# Antibody Fv changes at an HMA domain surface

The site on this bacterial HMA domain-containing protein mixes greasy and charged chemistry. A helix and nearby loops present methionine, isoleucine and cysteine, while the neighboring strands carry lysine and aspartate among aliphatic residues. An antibody has to cover the nonpolar patches without stranding the polar groups beside them. All structures and binding effects here come from computation, not from experiment.

Target sequence: MRKLLLIINLLLIFGCNGNIEKTKIEIPSAQCGMCAITIEGALNKIDGVKKVLVDMDALKVTVAYDGEKTDVKSFELAISNAGYQANETLSNAEVYKTLPGCCKLPEDR

Starting Fv: VH: EVQLVESGGGLVQPGGSLRLSCAASGFTFSRSIMTWVRQAPGKGLEWVSVIIDPDPTNYADSVKGRFTISRHNSKNTLFLQMNSLRAEDTAVYYCARAQSSFAMDVWGQGTTVTVSS VL: DIQMTQSPSSLSASVGDRVTITCRASQSIGDYLNWYQQKPGKAPKLLIFAADVLHTGAPSRFSGSGSGTDFTLTISSLQPEDFATYYCQQFSPGGPTTFGQGTKLEIK

Predicted starting complex, target first:
Amino acid sequence: MRKLLLIINLLLIFGCNGNIEKTKIEIPSAQCGMCAITIEGALNKIDGVKKVLVDMDALKVTVAYDGEKTDVKSFELAISNAGYQANETLSNAEVYKTLPGCCKLPEDR
Amino acid sequence: EVQLVESGGGLVQPGGSLRLSCAASGFTFSRSIMTWVRQAPGKGLEWVSVIIDPDPTNYADSVKGRFTISRHNSKNTLFLQMNSLRAEDTAVYYCARAQSSFAMDVWGQGTTVTVSS
Amino acid sequence: DIQMTQSPSSLSASVGDRVTITCRASQSIGDYLNWYQQKPGKAPKLLIFAADVLHTGAPSRFSGSGSGTDFTLTISSLQPEDFATYYCQQFSPGGPTTFGQGTKLEIK
């Protein structure tokens, strides 16, 4: 009985911490600091996203998230709909056209 | 490797002007958010300005209208034009690179500005 | 502007001690808070960003916690190289940022 109660208490402690996952998403079309702010903003709107870090040197974004609320495909879609490529997901072409010149690929400026 | 080097500090009279420069190397400067932070003698850190190329820029209220942040991406150089200087502008001025969370992960060693008659 | 108040302004501690420094924002800032360490005559170094994420290369004895208005920096076992001044920093995306006044950690 006491050993079972201790096991139950340990399980409750683990349950309180949640299930936080991390992923890195490539953002190869990002060109400037404004791109980083826009991508961070789009990801922070997603329920279950906990932390976002955009690395403009590596052209990657790290997302810490609750895997029970959201997933990597949701991040890729949000980045795409902000006008940027995310992994193999191409940017939404209509949104890309509306980006500032500094946020477009050099050949499109 | 990743390095920021400030220059242009010095002694100036109240009402005078100075232009600070920050030379960057070891990272893609044109993609970076850049900031200026100052520290008066014996005091804490005070944010001065940020540039999120191409825009927006922003300034602390204490310097707005007097200071101008700018950058020359092809020369990997950040600038702070300081006009109408006051005694309270006396500080060590740091340039810093910021991540999207405005966490300043790279700092220069600072350049000293002294505003005194 | 958001005001950041650190507590205590200074403290003395011994090597091996567990140290806690707090930072309070004048209004809710979510988890938009960073922590820095500065040694005399040196530029600040980033320790923790987004309230609780340890910066690459920062020692694992440093941890951050909090959200909203109350934030804590903890050093689990103080080392000789940890005697420094610590600053919190709030940020708003695209907006102004503010540092706390600092907490000086001295050897006892």

Residues are numbered sequentially along each chain. Each mutant is built on and compared with the reference, the best design up to that point.

## Heavy-chain Ile52Arg and Ser101Asn

Ile52 in CDR-H2 rests against target Gly33 and Ile37, while Ser101 in CDR-H3 only grazes target Glu40. The predicted call for this pair is a sharp reduction in binding. The mutant has no reliable pose, so its contacts cannot be read. A long, charged arginine may suit the nonpolar helix face poorly, but either change could be responsible.

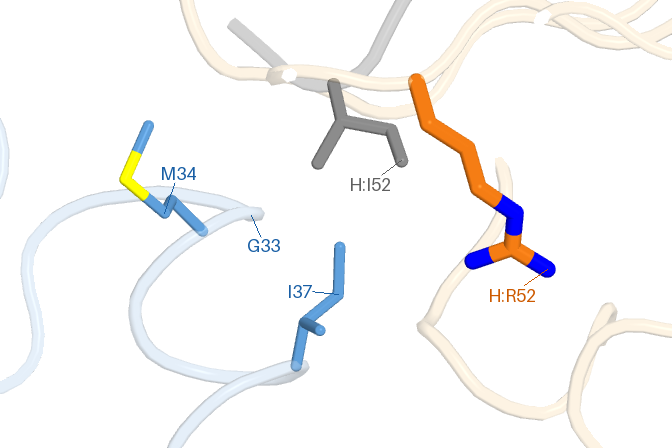
Heavy-chain Ile52Arg near target Gly33, Met34 and Ile37, with the old side chain gray, the new one orange and target residues blue. Dashes in these pictures mark polar contacts in a single prediction; a bond that most other predictions lack is treated as absent in the text.

## Heavy-chain Pro56Asn

Pro56 in CDR-H2 lies against target Met34. With asparagine here, the Fv is predicted to grip the target better, and this mutant becomes the reference. Asn56 keeps the Met34 contact. Heavy-chain Asp53 replaces Pro54 against target Cys102, and heavy-chain Ser100 gains a hydrogen bond to target Glu40, although some CDR-H3 packing on the strand is lost. Removing the rigid proline may let the loops settle differently.

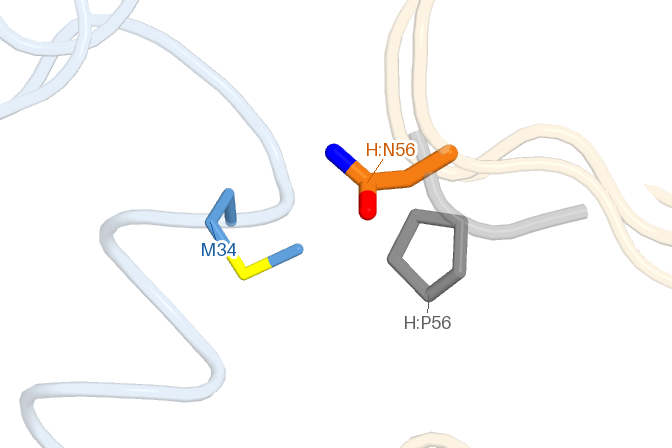
Heavy-chain Pro56Asn beside target Met34.

## Heavy-chain Arg31Tyr

Arg31 in CDR-H1 lies across target Gln31, Met56 and Leu59, and hydrogen-bonds to the backbone of Met56 and Asp57. The modelled interaction is essentially undisturbed by tyrosine, and the reference stands. The ring keeps the packing but loses those hydrogen bonds, and heavy-chain Thr28 loses its backbone bond to target Asp57. Aromatic packing may make up the difference.

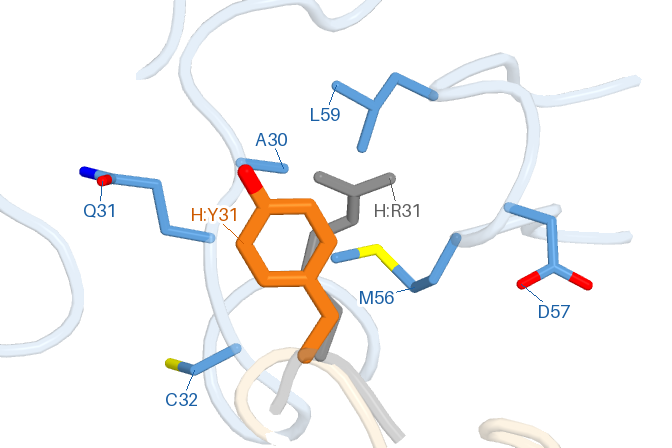
Heavy-chain Arg31Tyr among target Gln31, Met56, Asp57 and Leu59.

## Heavy-chain Arg31Gln

The same arginine, spanning target Gln31, Met56 and Leu59, now becomes glutamine. This change seems to hurt predicted binding badly, and Arg31 stays. No dependable pose emerges. Since tyrosine is tolerated, charge is probably not essential; glutamine may offer too little surface to bridge these loops.

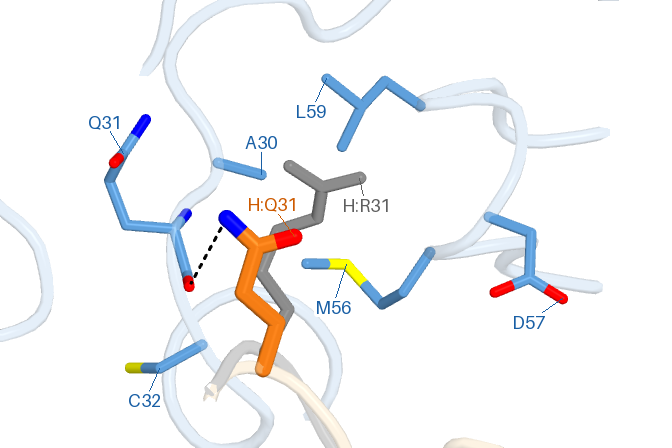
Heavy-chain Arg31Gln with target Gln31, Met56, Asp57 and Leu59.

## Light-chain Asp31Glu

Asp31 in CDR-L1 forms a salt bridge with target Lys51. The glutamate mutant is predicted to bind much like the reference, which is kept. The salt bridge survives, presumably because the flexible lysine can meet an acid of either length.

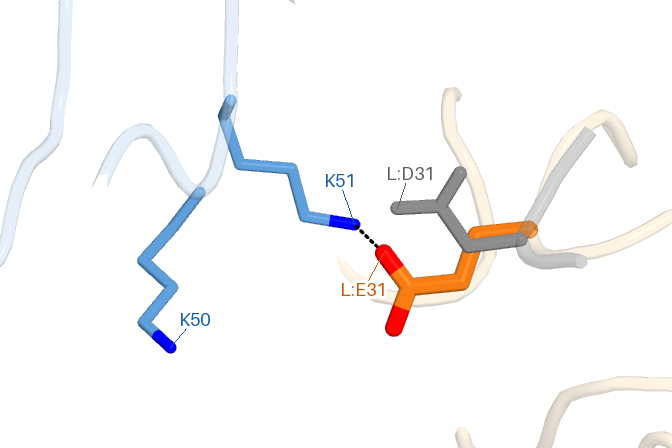
Light-chain Asp31Glu beside target Lys50 and Lys51.

## Heavy-chain Ile52Ser and light-chain Gly94Thr

Ile52 covers target Gly33, Met34 and Ile37, whereas Gly94 in CDR-L3 has no consistent contact. The prediction is reduced binding, so neither change is kept. Ser52 only skims Gly33 and Met34, and Thr94 hardly reaches Ile37. Light-chain Tyr32 gains a hydrogen bond to target Asn44. Lost nonpolar cover on the helix is a plausible cause, though the changes are not separated.

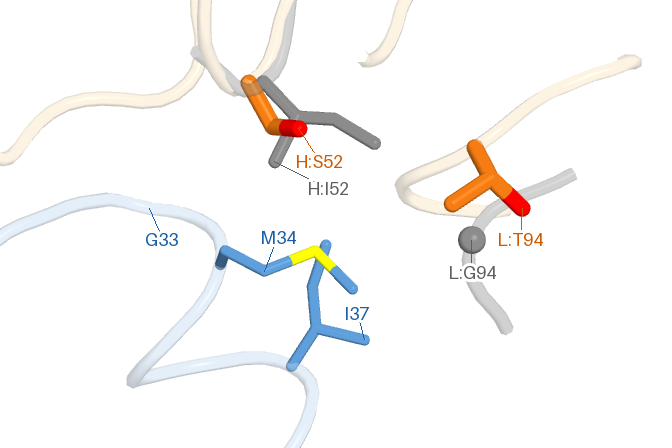
Heavy-chain Ile52Ser and light-chain Gly94Thr near target Gly33, Met34 and Ile37.

## Heavy-chain Ser101Tyr

Ser101 makes only glancing contact with target Glu40. With tyrosine, the Fv has a better predicted grip, and this mutant is the new reference. The residue's backbone now hydrogen-bonds to Glu40, and its hydroxyl reaches the backbone of target Val52. Neighboring heavy-chain Ser100 trades helix packing for contacts with target Leu53 and Val54. Tyrosine's length probably lets it link helix and strand.

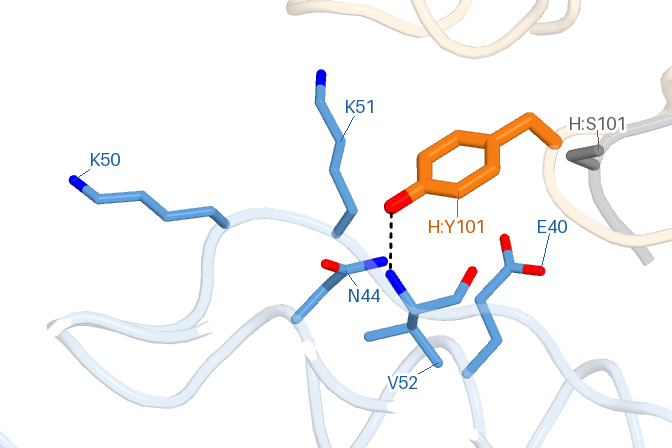
Heavy-chain Ser101Tyr among target Glu40, Asn44 and Val52.

## Heavy-chain Ser30Phe and Arg31Trp

Ser30 brushes target Gln31 and Cys32, and Arg31 reaches across to target Met56 and Leu59. The two changes together undermine the computed interaction and are dropped. The pose shifts: Trp31 sits against target Gln31, Cys32, Cys102 and Arg109, while Phe30 only grazes Arg109. Heavy-chain Thr28 lets go of target Asp57, and heavy-chain Ile33 leaves target Ile37. The combined bulk may pull CDR-H1 away from its original seat.

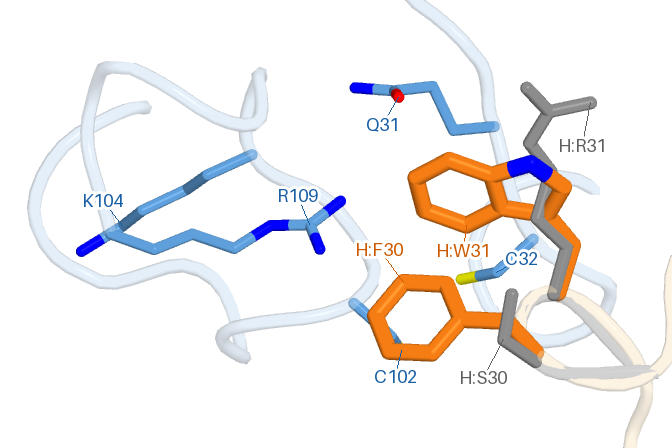
Heavy-chain Ser30Phe and Arg31Trp near target Gln31, Cys32, Cys102 and Arg109, with the old binder laid onto the new pose.

## Heavy-chain Thr28Arg and Asp53Tyr

Thr28 in CDR-H1 hydrogen-bonds to target Asp57 through both backbone and side chain, and Asp53 in CDR-H2 touches target Cys102. The pair seems to hurt in the prediction, leaving the reference in place. Arg28 finds no lasting partner despite its charge, and Tyr53 lies on target Pro100. The pose moves, and heavy-chain Arg31 loses target Met56 and Leu59. Either larger side chain could be displacing the Fv.

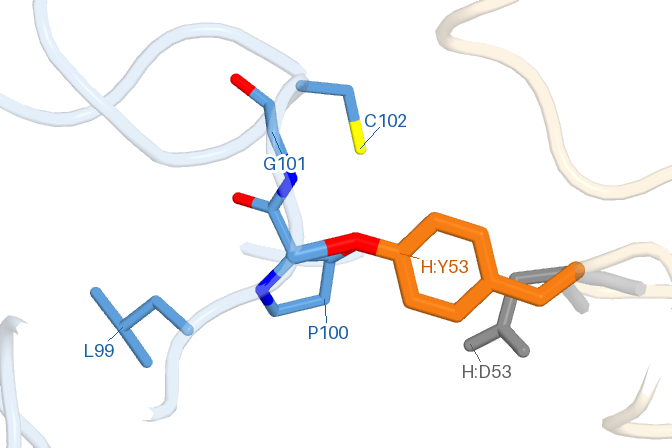
Heavy-chain Asp53Tyr near target Pro100 and Cys102, with the old binder laid onto the new pose.

## Heavy-chain Ile33Val and light-chain Asp31Thr

Ile33 in CDR-H1 sits on target Gly33 and Ile37, and Asp31 pairs with target Lys51. This mutant is a weaker predicted binder than the reference and is set aside. The shorter valine no longer reaches Ile37, and threonine gives up the salt bridge. Light-chain Tyr32 also loses its hydrogen bonds to target Glu40 and Asn44. Both changes remove a contact, so either may contribute.

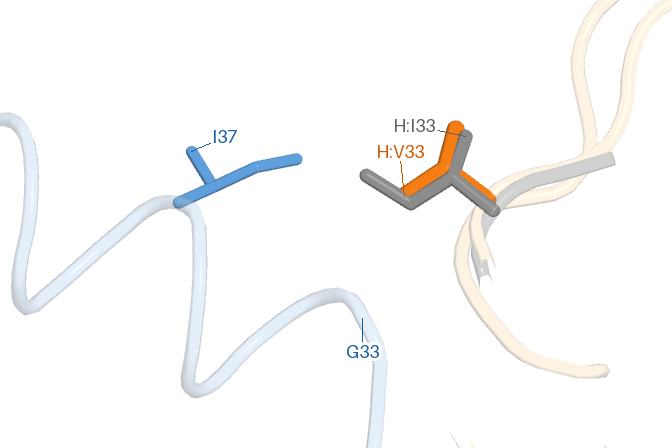
Heavy-chain Ile33Val beside target Gly33 and Ile37.

## Heavy-chain Asp53Arg

Asp53, which rests against target Cys102, becomes arginine. The computed verdict is greatly reduced binding, and the change is discarded. Arg53 touches target Pro100 as well as Cys102, so the contacts do not explain the drop. Together with the tyrosine mutant, this suggests that bulk is unwelcome here, though positive charge may also matter.

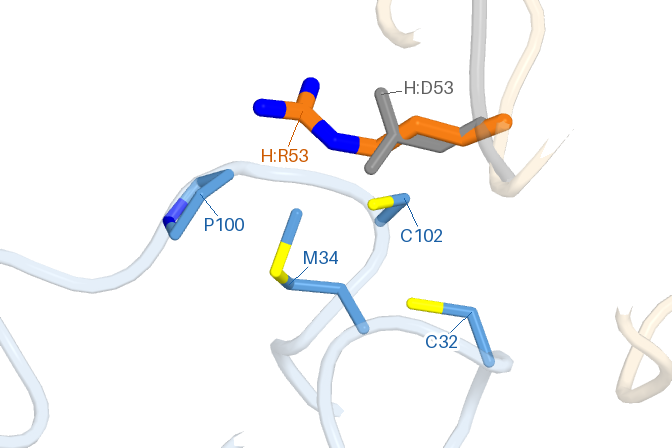
Heavy-chain Asp53Arg near target Cys32, Met34, Pro100 and Cys102.

## Heavy-chain Thr28Ser and Tyr101Phe

Thr28 hydrogen-bonds to target Asp57, and Tyr101 links target Glu40 with the Val52 backbone. With both changes, the modelled grip is far worse, and the reference holds. Ser28 keeps only its backbone bond to Asp57. Phe101 leans on target Leu53 and makes none of the tyrosine's hydrogen bonds, while heavy-chain Ile33 slips off target Ile37. This mutant alone cannot apportion the loss.

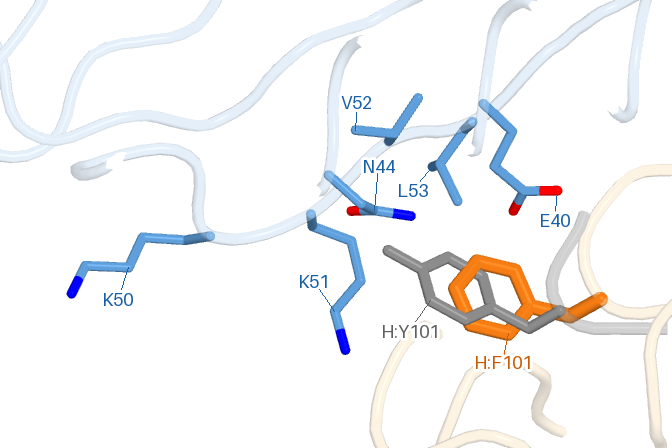
Heavy-chain Tyr101Phe among target Glu40, Val52 and Leu53.

## Heavy-chain Ile33Asp

Ile33 provides nonpolar cover for target Gly33 and Ile37. Aspartate severely undermines the predicted interaction and is not kept. It scarcely meets Gly33 and misses Ile37, and CDR-H1 loses hydrogen bonds to target Gly33 and Asp57. A carboxylate probably sheds water here with nothing to compensate. Like valine, it is also too small to replace the isoleucine's packing.

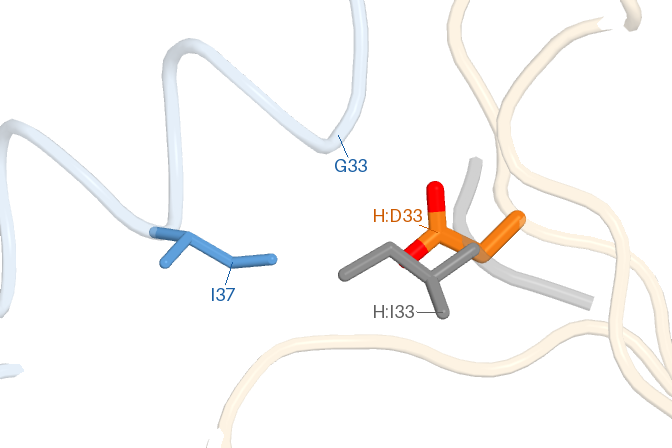
Heavy-chain Ile33Asp beside target Gly33 and Ile37.

## Heavy-chain Gln99Arg

Gln99 in CDR-H3 lightly touches target Leu53. The change to arginine seems to do little to predicted binding, so the reference is unchanged. Arg99 forms a salt bridge with target Asp55, but heavy-chain Ser100 stops packing against Leu53. The gain and loss may cancel.

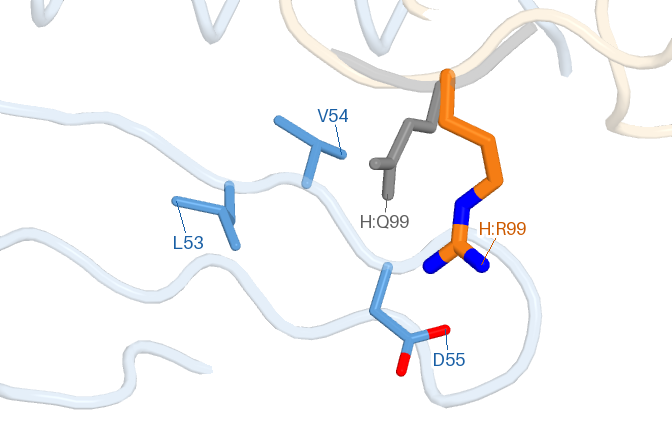
Heavy-chain Gln99Arg along target Leu53, Val54 and Asp55.

## Heavy-chain Tyr101Phe

This change removes only the hydroxyl from Tyr101, which bonds to target Glu40 and the Val52 backbone. The mutant is a much weaker predicted binder than the reference, and tyrosine stays. Phe101 barely reaches either residue, and light-chain Tyr32 loses its bonds to target Glu40 and Asn44. The hydroxyl apparently anchors a wider polar network, and its removal could account for the earlier drop with Thr28Ser.

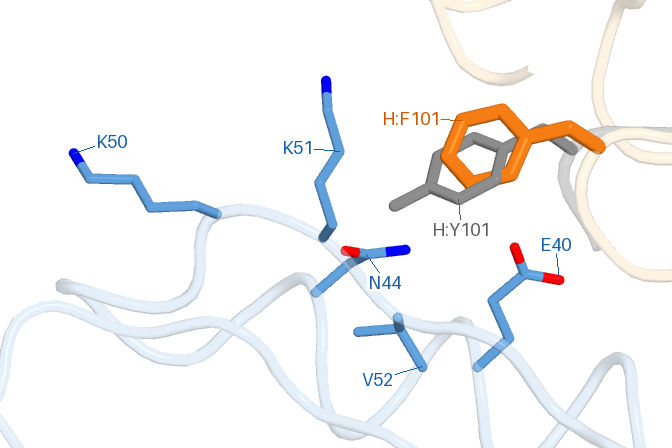
Heavy-chain Tyr101Phe near target Glu40, Asn44 and Val52.

## Heavy-chain Thr28Ile and Ser100Tyr

Thr28 bonds to target Asp57, while Ser100 touches target Leu53 and hydrogen-bonds to the Val54 backbone. The predicted call is enhanced binding, and both changes enter the reference. Ile28 keeps the backbone bond and packs against Asp57, and Tyr100 lies on Leu53 without the Val54 bond. Heavy-chain Tyr101 gains a bond to target Asn44, although heavy-chain Arg97 loses its salt bridge to target Asp57. Broader packing may outweigh the lost polar contacts, but neither change can be credited alone.

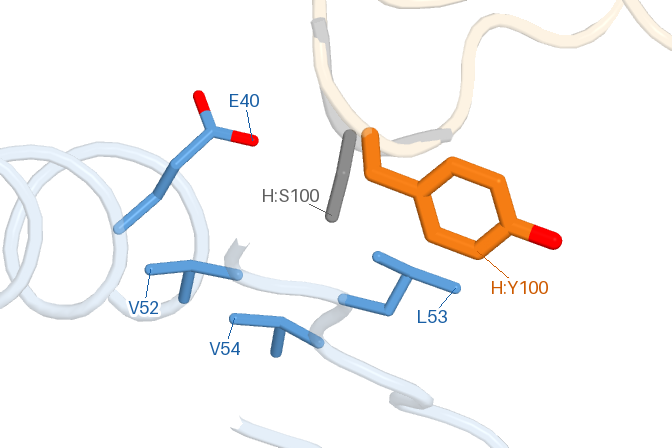
Heavy-chain Ser100Tyr near target Glu40, Val52, Leu53 and Val54.

## Heavy-chain Asp53Ser and Gln99Arg

Asp53 touches target Cys102, and Gln99 now has no stable contact. With these changes, the Fv is expected to grip better, and the mutant becomes the reference. Ser53 nestles against target Cys32 and Cys102, and Arg99 pairs with target Asp55. Heavy-chain Ile52 gains a backbone hydrogen bond to target Gly33, while heavy-chain Asn56 leaves target Met34. The earlier neutral result for Gln99Arg hints that the small serine matters, but that test used a different reference.

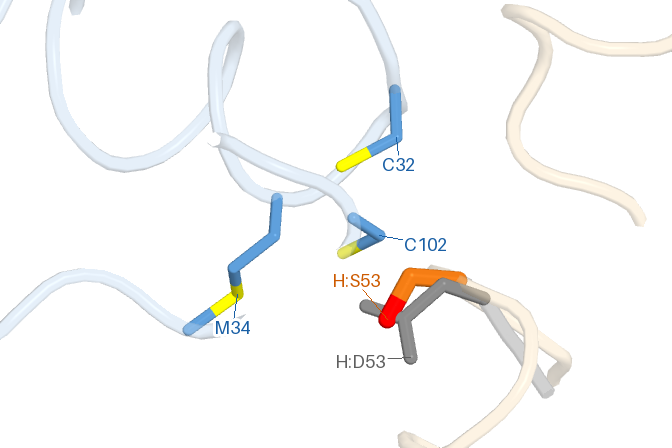
Heavy-chain Asp53Ser among target Cys32, Met34 and Cys102.

## The resulting design

The best design carries heavy-chain Thr28Ile, Asp53Ser, Pro56Asn, Gln99Arg, Ser100Tyr and Ser101Tyr, with the light chain unchanged. It is predicted to bind far better than the starting Fv, and its modelled interface is confident.

Final Fv: VH: EVQLVESGGGLVQPGGSLRLSCAASGFIFSRSIMTWVRQAPGKGLEWVSVIISPDNTNYADSVKGRFTISRHNSKNTLFLQMNSLRAEDTAVYYCARARYYFAMDVWGQGTTVTVSS VL: DIQMTQSPSSLSASVGDRVTITCRASQSIGDYLNWYQQKPGKAPKLLIFAADVLHTGAPSRFSGSGSGTDFTLTISSLQPEDFATYYCQQFSPGGPTTFGQGTKLEIK

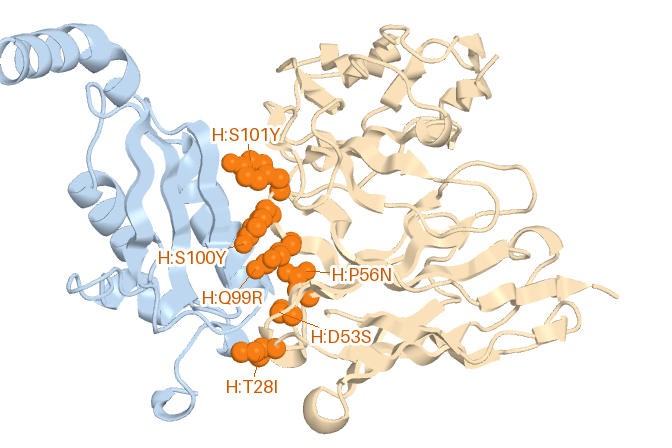
The final complex, with the target pale blue, the binder pale orange and side chains that differ from the start as orange spheres.

## What this target wants

The predictions favor nonpolar cover over target Gly33, Met34 and Ile37, supplied by heavy-chain Ile33 and Ile52. They strongly favor tyrosine at heavy-chain 101, which joins light-chain Tyr32 at target Glu40 and Asn44 and reaches the Val52 backbone. Heavy-chain 31 does best with arginine or tyrosine spanning target Met56 and Leu59. Target Lys51 pairs with light-chain Asp52 and with either acid at light-chain 31.

Other preferences in the heavy chain include asparagine over proline at 56. With support only from paired changes, the predictions also favor Ile28 at target Asp57, Tyr100 on target Leu53, a small Ser53 by the target cysteines and Arg99 opposite target Asp55.

They argue against smaller or charged residues on the nonpolar helix face, bulk at heavy-chain 53, glutamine at heavy-chain 31, paired large aromatics at heavy-chain 30 and 31, and removal of the heavy-chain Tyr101 hydroxyl.